# Designing a minibinder against a SnoaL-like protein

The target is a bacterial SnoaL-like domain-containing protein. Its binding site combines a patch of aromatic and aliphatic side chains, an adjoining loop and strand, and an acidic edge.

Target sequence: MKIELPEPLASYLAAEKITDTEVLERCFAKDATVRDEGQTYKGLEAIKSWKQASQAKYQYSIEPLSSSQEGQTVTLLARLTGNFPGSPVELSYTVVLVDDKIASLEIR

The binder is a helical miniprotein of 84 residues.

Starting sequence: SRERMARALEEARRLYREALRYGERDPELGARYVREALRILRETFHDRLARYAAKRLMRERDYEYSRRKLESLLRWAEEKIRAQ

A model of the two together, with the target as the first chain:
Amino acid sequence: MKIELPEPLASYLAAEKITDTEVLERCFAKDATVRDEGQTYKGLEAIKSWKQASQAKYQYSIEPLSSSQEGQTVTLLARLTGNFPGSPVELSYTVVLVDDKIASLEIR
Amino acid sequence: SRERMARALEEARRLYREALRYGERDPELGARYVREALRILRETFHDRLARYAAKRLMRERDYEYSRRKLESLLRWAEEKIRAQ
């Protein structure tokens, strides 16, 4: 299955399972937000902390299943498969891009 | 705490047994037991990927699928408590 994604989102997904957070500085705007589990994380330092919380615990892959883009908003459905409980799981990502960077990311 | 996790696991297991008891005859009731068990696990265990799985399964309409996944999550929760 061939899903084309804007570069900052593709780079973010490629680094999703890695504990190295330096890629986040290249993908996210400096004042970006992440919404996950009802919480909002603003700015690169908060986003790095959010990403590190349990990232290295599992080995998993992320497969884009579908995407659409309307203006600067990308909606992505992805399947995560790995050694975590309840695998596989499908997650919905809503991403707003500004100046080729992620300005906001919401995981549902 | 370990005690809080153990109590949550025991309650989720009780709900899982109720789902098994009623779910074949009444999948909507079984699914309600499954969803409540998933809610308890999600509120108690703070593993990000496990919480995503539980959240997604709480919206699952297929009782048998969600029941099987809950069983997997219960085994995981027990192992997590033992590793404490």

All structures here are computed, and the effect of each mutation is inferred from those predictions rather than measured.

At the start, binder helix 3 places L49 against target Y58, Y60 and F84, and Y52 against target D36, E37, L91 and I107. Binder helix 4 lies along the target loop at P85 and G86. Each design is made from the best one so far, called the parent sequence, and its mutations are carried forward only if it improves on that parent.

## L49A

Introducing L49A into the binder lowers its predicted affinity for the target. The leucine, on helix 3, rests against the rings of target Y58, Y60 and F84, whereas the mutant cannot be placed reliably on the target. Alanine is probably too short to fill this aromatic patch.

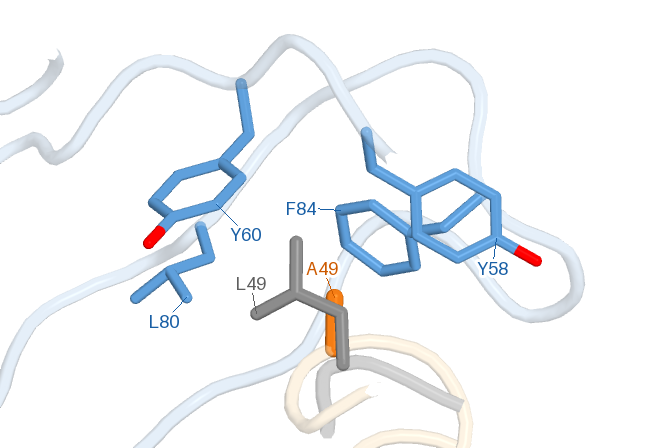
Binder mutation L49A, with the old side chain in gray, the new one in orange, and target Y58, Y60, L80 and F84 in blue. The close-ups each come from a single predicted structure, whose polar contacts are dashed; only those that persist from model to model count as bonds in the text.

## R51Y

The R51Y mutant is expected to bind the target less avidly than the parent sequence. Binder R51, also on helix 3, forms a salt bridge with target E37. Tyrosine can donate a hydrogen bond but has no positive charge, which may be why no convincing complex emerges.

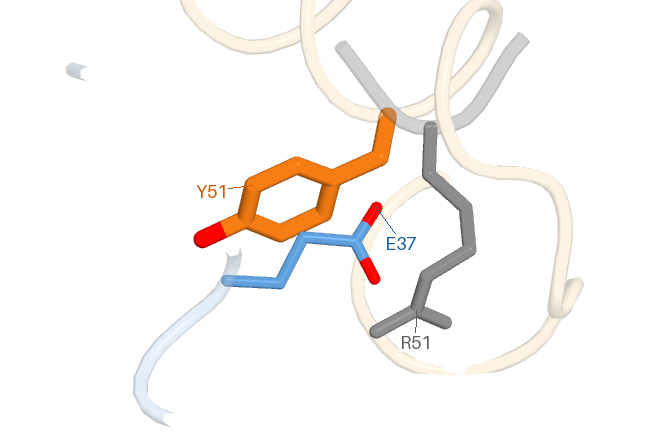
Binder mutation R51Y beside target E37.

## R51E and Y52R

In terms of predicted binding, R51E with Y52R is a step backward from the parent sequence. The first mutation puts a negative charge where the binder pairs with target E37. The second removes a tyrosine that hydrogen-bonds to target D36 and covers target L91 and I107. The mutant's position is uncertain, and either charge repulsion or lost packing could be responsible.

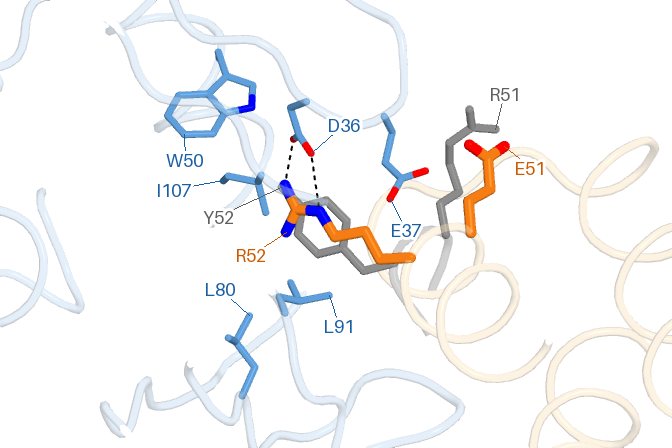
Binder mutations R51E and Y52R, with target residues including D36, E37, L91 and I107.

## R51F

Predicted engagement of the target by the R51F variant wanes. Phenylalanine offers target E37 neither a charge nor a hydrogen-bond donor, and the binder finds no dependable placement. With tyrosine and phenylalanine both faring worse, the likely lesson is that this position needs its salt bridge.

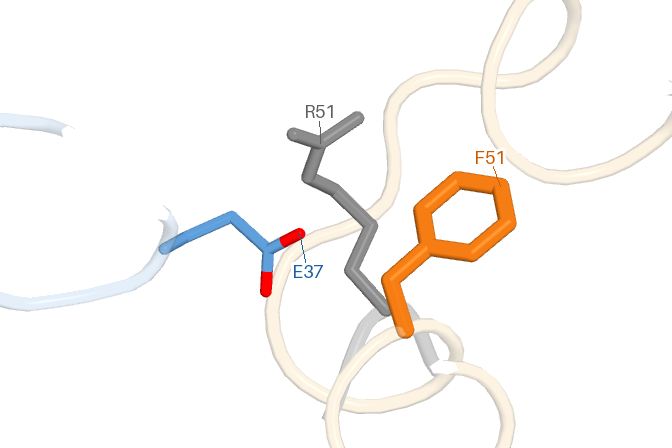
Binder mutation R51F next to target E37.

## R42S, L49I and A53L

Together, R42S, L49I and A53L are a predicted loss for binding. Serine cannot keep the salt bridge from binder R42, on helix 2, to target E37. Isoleucine changes the shape presented to the aromatic patch, and leucine adds bulk where binder A53 sits against target G86. The complex is poorly defined and these effects cannot be separated. The starting design remains the parent sequence.

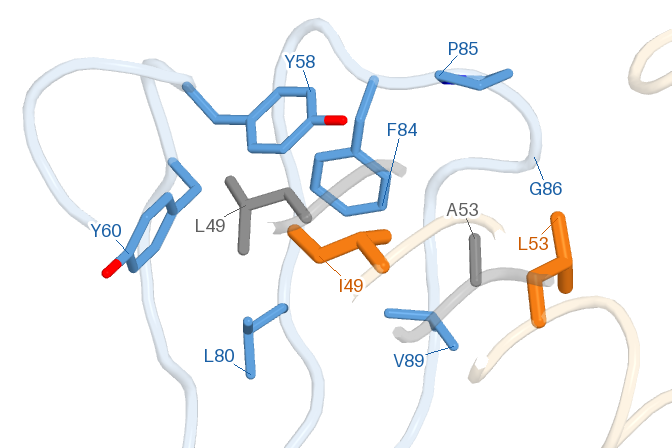
Binder mutations L49I and A53L, with target residues including Y58, Y60, F84 and G86.

## L73F

With L73F, the binder is predicted to grip the target better. The leucine on helix 4 touches target P85, while phenylalanine reaches both P85 and G86. Nearby, binder A53 gains contact with target F84, and binder S72 hydrogen-bonds to the backbone of target G86. A flat ring plausibly suits this loop, because proline packs well against aromatics and glycine leaves the backbone accessible. L73F joins the parent sequence.

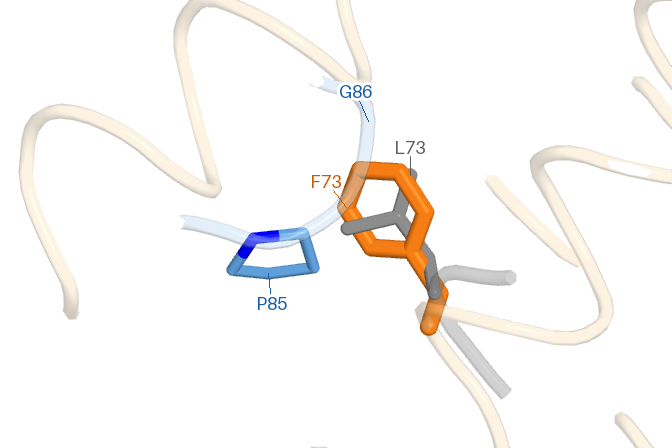
Binder mutation L73F with target P85 and G86.

## R42Y, A53V and K55A

Introducing R42Y, A53V and K55A sharply lowers the computed affinity and leaves no reliable bound structure. In the parent sequence, binder R42 only grazes target E37, and binder K55 has no lasting contact. Binder A53, however, nestles against target F84, G86 and V89. Crowding by the branched valine is a reasonable suspicion, although that mutation is not tested alone.

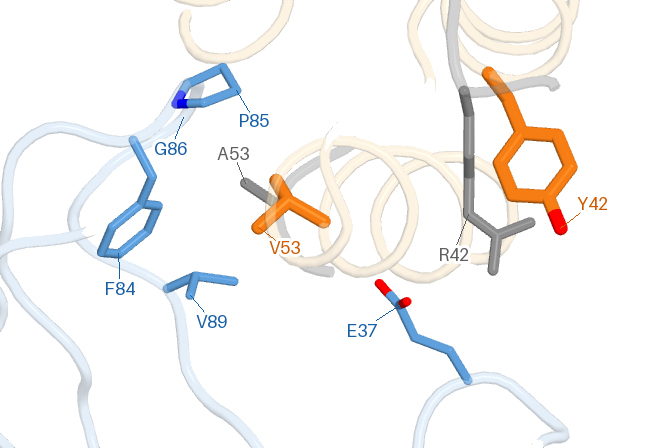
Binder mutations A53V and R42Y with target E37, F84, P85, G86 and V89.

## R56F

The R56F mutant is expected to bind more avidly than the parent sequence. The arginine on helix 3 lies against target V89 and hydrogen-bonds to the backbone of target E90. Phenylalanine gives up that bond and packs against both residues, while the bond from binder S72 to target G86 also disappears. Covering this strand with a nonpolar ring apparently outweighs those losses, and R56F is carried forward.

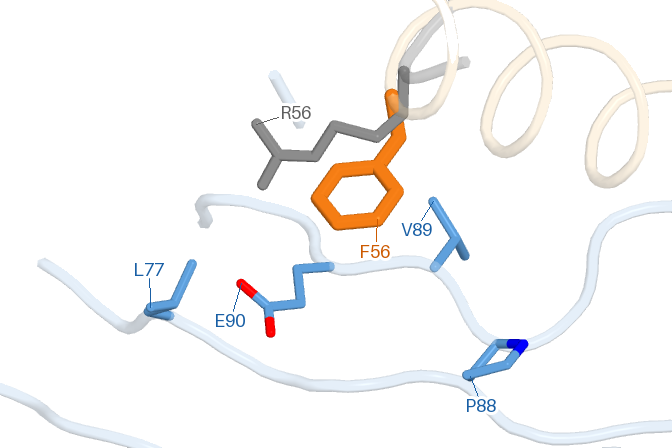
Binder mutation R56F with target L77, P88, V89 and E90.

## D47Q and W76L

For predicted binding, D47Q with W76L is a large step backward. Binder D47, in the loop before helix 3, forms a salt bridge with target K57 and a hydrogen bond to target Y58. Binder W76, on helix 4, also bonds to that tyrosine and leans on target P85. Glutamine lacks the charge, and leucine lacks both the ring and its donor. Either loss could explain why the mutant has no clear docking position.

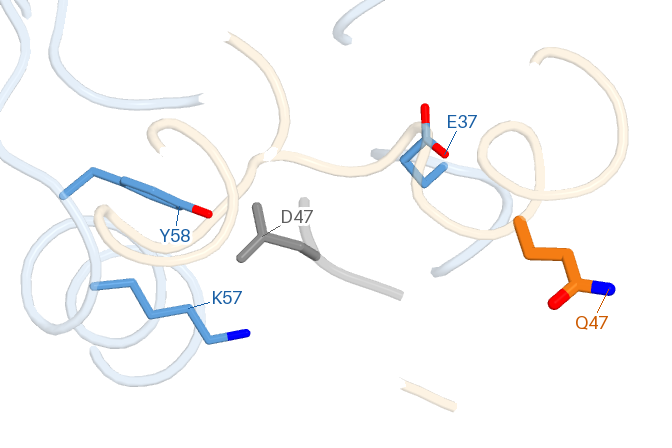
Binder mutation D47Q, with the variant laid onto the earlier design's pose, near target E37, K57 and Y58.

## R48K

Modelled engagement of the target weakens in the R48K variant. The arginine on helix 3 contacts target W50 and hydrogen-bonds to target S54. Lysine still touches both, but trades that hydrogen bond for a salt bridge with target D36. These contacts do not clearly explain the decline, and the parent sequence keeps its arginine.

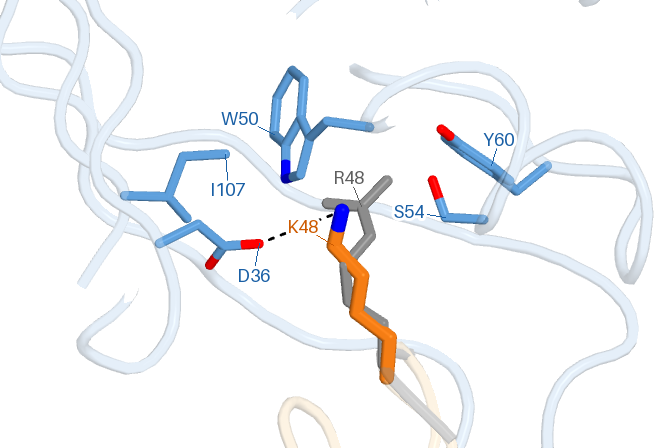
Binder mutation R48K, with target residues including D36, W50 and S54.

## F56L

F56L is a large predicted loss for binding. Binder F56 covers target V89 and E90, whereas the leucine variant yields no trustworthy complex. Hydrophobicity alone therefore seems insufficient. Phenylalanine and the original arginine both offer longer reach and a flat group, which may suit this strand better than a short, branched side chain.

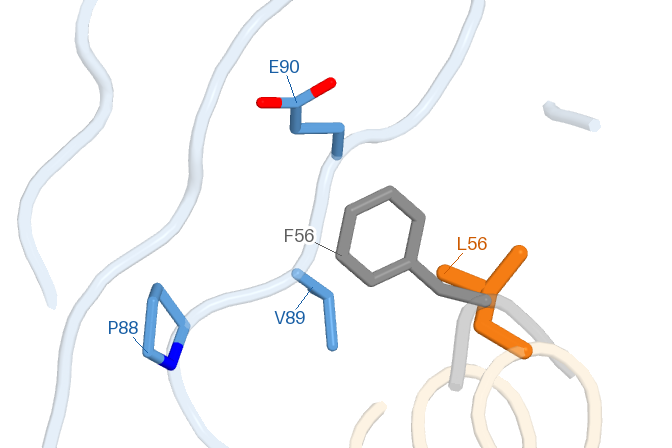
Binder mutation F56L with target P88, V89 and E90.

## I81V

With I81V, the binder is predicted to grip the target about the same. Neither side chain, near the end of helix 4, makes a persistent contact with the target, so trimming a methyl group presumably matters little. The mutation is not kept.

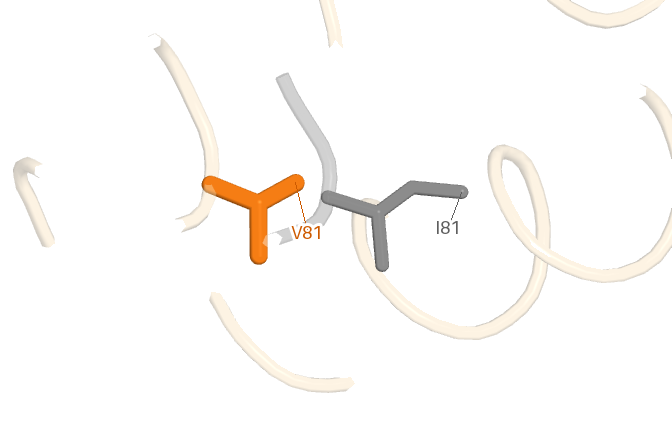
Binder mutation I81V, with no target residue close enough to be drawn.

## L49M and S72Q

Introducing L49M and S72Q raises the binder's predicted affinity. Methionine keeps the contacts with target Y58, Y60 and F84 and also reaches target L80, while binder R48 gains a hydrogen bond to the backbone of target W50. On helix 4, glutamine only brushes target G86, as serine does. The contacts suggest that flexible methionine fits the aromatic patch better, but neither mutation is isolated. Both enter the parent sequence.

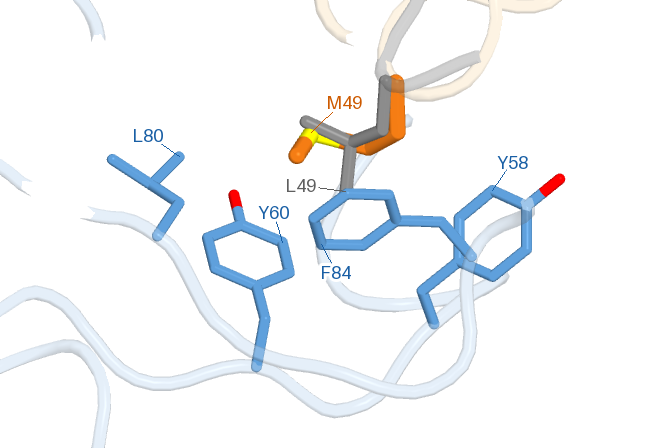
Binder mutation L49M with target Y58, Y60, L80 and F84.

## Y52I

The Y52I mutant is expected to bind less avidly than the parent sequence. Isoleucine still touches target E37 and L91, but loses target I107 and the hydrogen bond to target D36. Binder R48 also lets go of target W50, and a new salt bridge from binder K55 to target E37 evidently does not compensate. Tyrosine probably suits this boundary because its ring meets nonpolar residues while its hydroxyl serves the acidic edge.

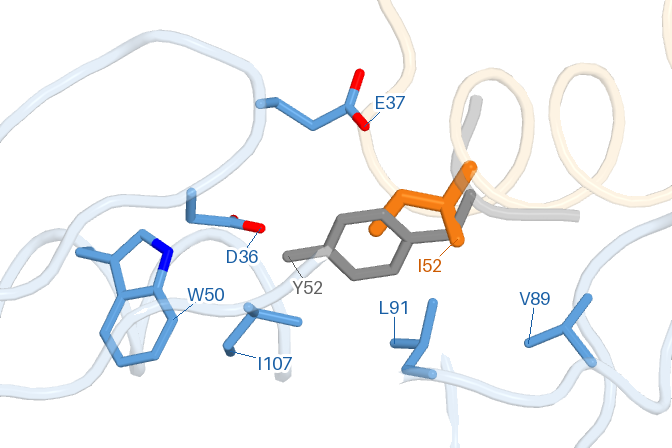
Binder mutation Y52I, with target residues including D36, E37, L91 and I107.

## D47N and R48M

In terms of computed binding, D47N with R48M is a major step backward. In the parent sequence, binder D47 pairs with target K57, while binder R48 pairs with target D36 and hydrogen-bonds to target S54 and the W50 backbone. The replacements are broadly similar in size but neutral, and no well-defined complex results. This suggests that at least one of the charged groups matters.

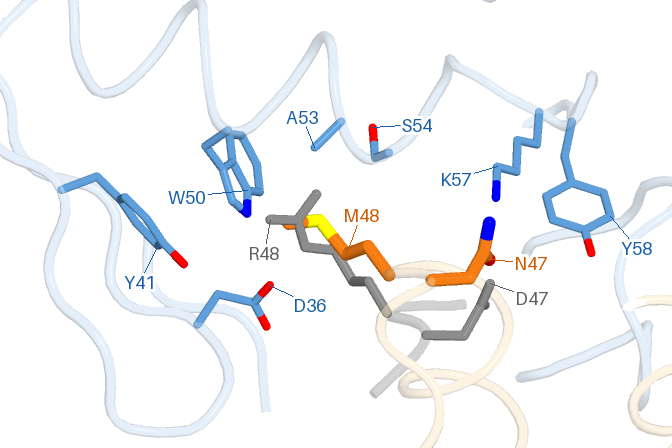
Binder mutations D47N and R48M, with target residues including D36, W50, S54, K57 and Y58.

## M49L, A53V and F56R

Predicted engagement falls steeply in the variant carrying M49L, A53V and F56R, and its placement becomes uncertain. The reversions remove methionine from the aromatic patch and the ring from target V89 and E90. Valine again adds bulk where binder A53 meets target F84 and G86. All three may contribute.

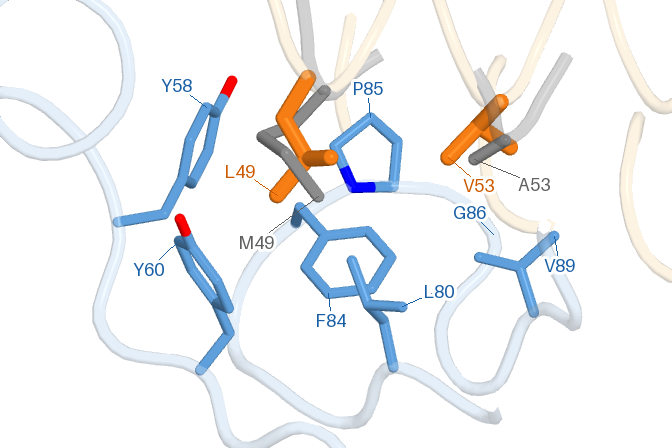
Binder mutations M49L and A53V, with target residues including Y58, Y60, L80, F84 and G86.

## R25E, R48K and M58E

Together, R25E, R48K and M58E are a predicted gain for binding. Binder K48 keeps arginine's salt bridge with target D36 and hydrogen bond to target S54, but packs against target D36 and E37 instead of W50. Binder R42 loses its salt bridge with target E37, and binder Y52 no longer packs against target D36.

Binder positions 25, on helix 1, and 58, on helix 3, have no stable target contact before or after. Since R48K alone fares worse in an earlier parent, the gain may involve the more negative overall charge or the changed background, and the contacts do not settle which. All three mutations are kept.

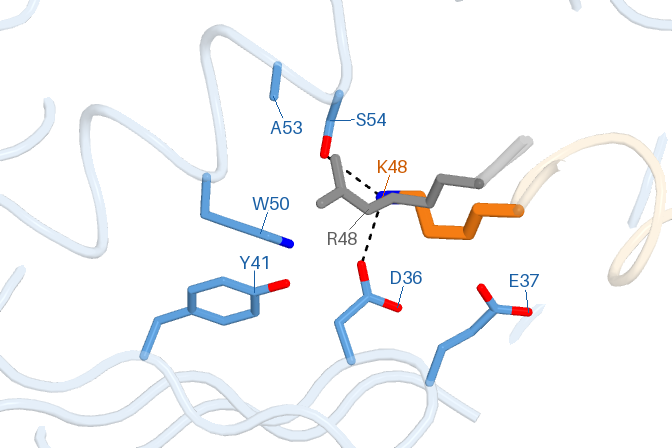
Binder mutation R48K, with target residues including D36, E37, W50 and S54.

## The final design

The best design carries R25E, R48K, L49M, R56F, M58E, S72Q and L73F. It is predicted to bind far better than the starting design, and its interface is modelled with confidence.

Final sequence: SRERMARALEEARRLYREALRYGEEDPELGARYVREALRILRETFHDKMARYAAKFLERERDYEYSRRKLEQFLRWAEEKIRAQ

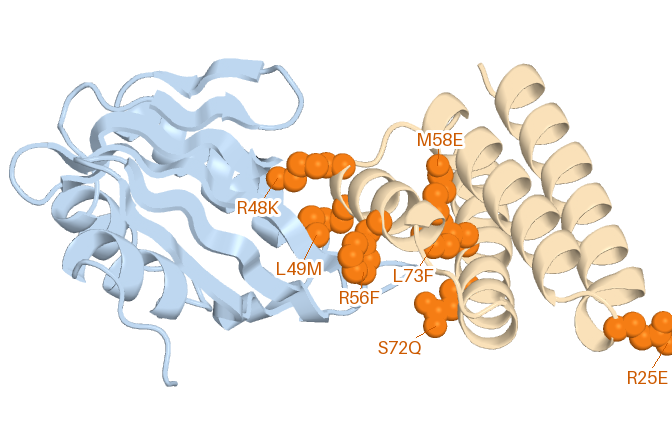
The whole final complex, with the target in pale blue, the binder in pale orange, and side chains that differ from the start as orange spheres.

## What this target wants from a binder

The predictions favor an interface built on binder helices 3 and 4. The clearest evidence supports phenylalanine at 73 against target P85 and G86, phenylalanine at 56 over target V89 and E90, and tyrosine at 52 between target D36 and L91. Binder position 49 favors a sizeable nonpolar side chain, such as methionine, against target Y58 and F84.

Around this core, the predictions favor complementary charges: binder R51 for target E37, binder D47 for target K57, and a basic residue at 48 for target D36. They also favor keeping binder A53 small and retaining binder W76 beside target Y58 and P85. Except for R51, these preferences rest on combined mutations and are less certain.

The changes to avoid are alanine at binder position 49, neutral aromatics at 51, and branched aliphatics in place of the rings at 52 and 56. Enlarging 53 or neutralizing 47 and 48 also looks unfavorable.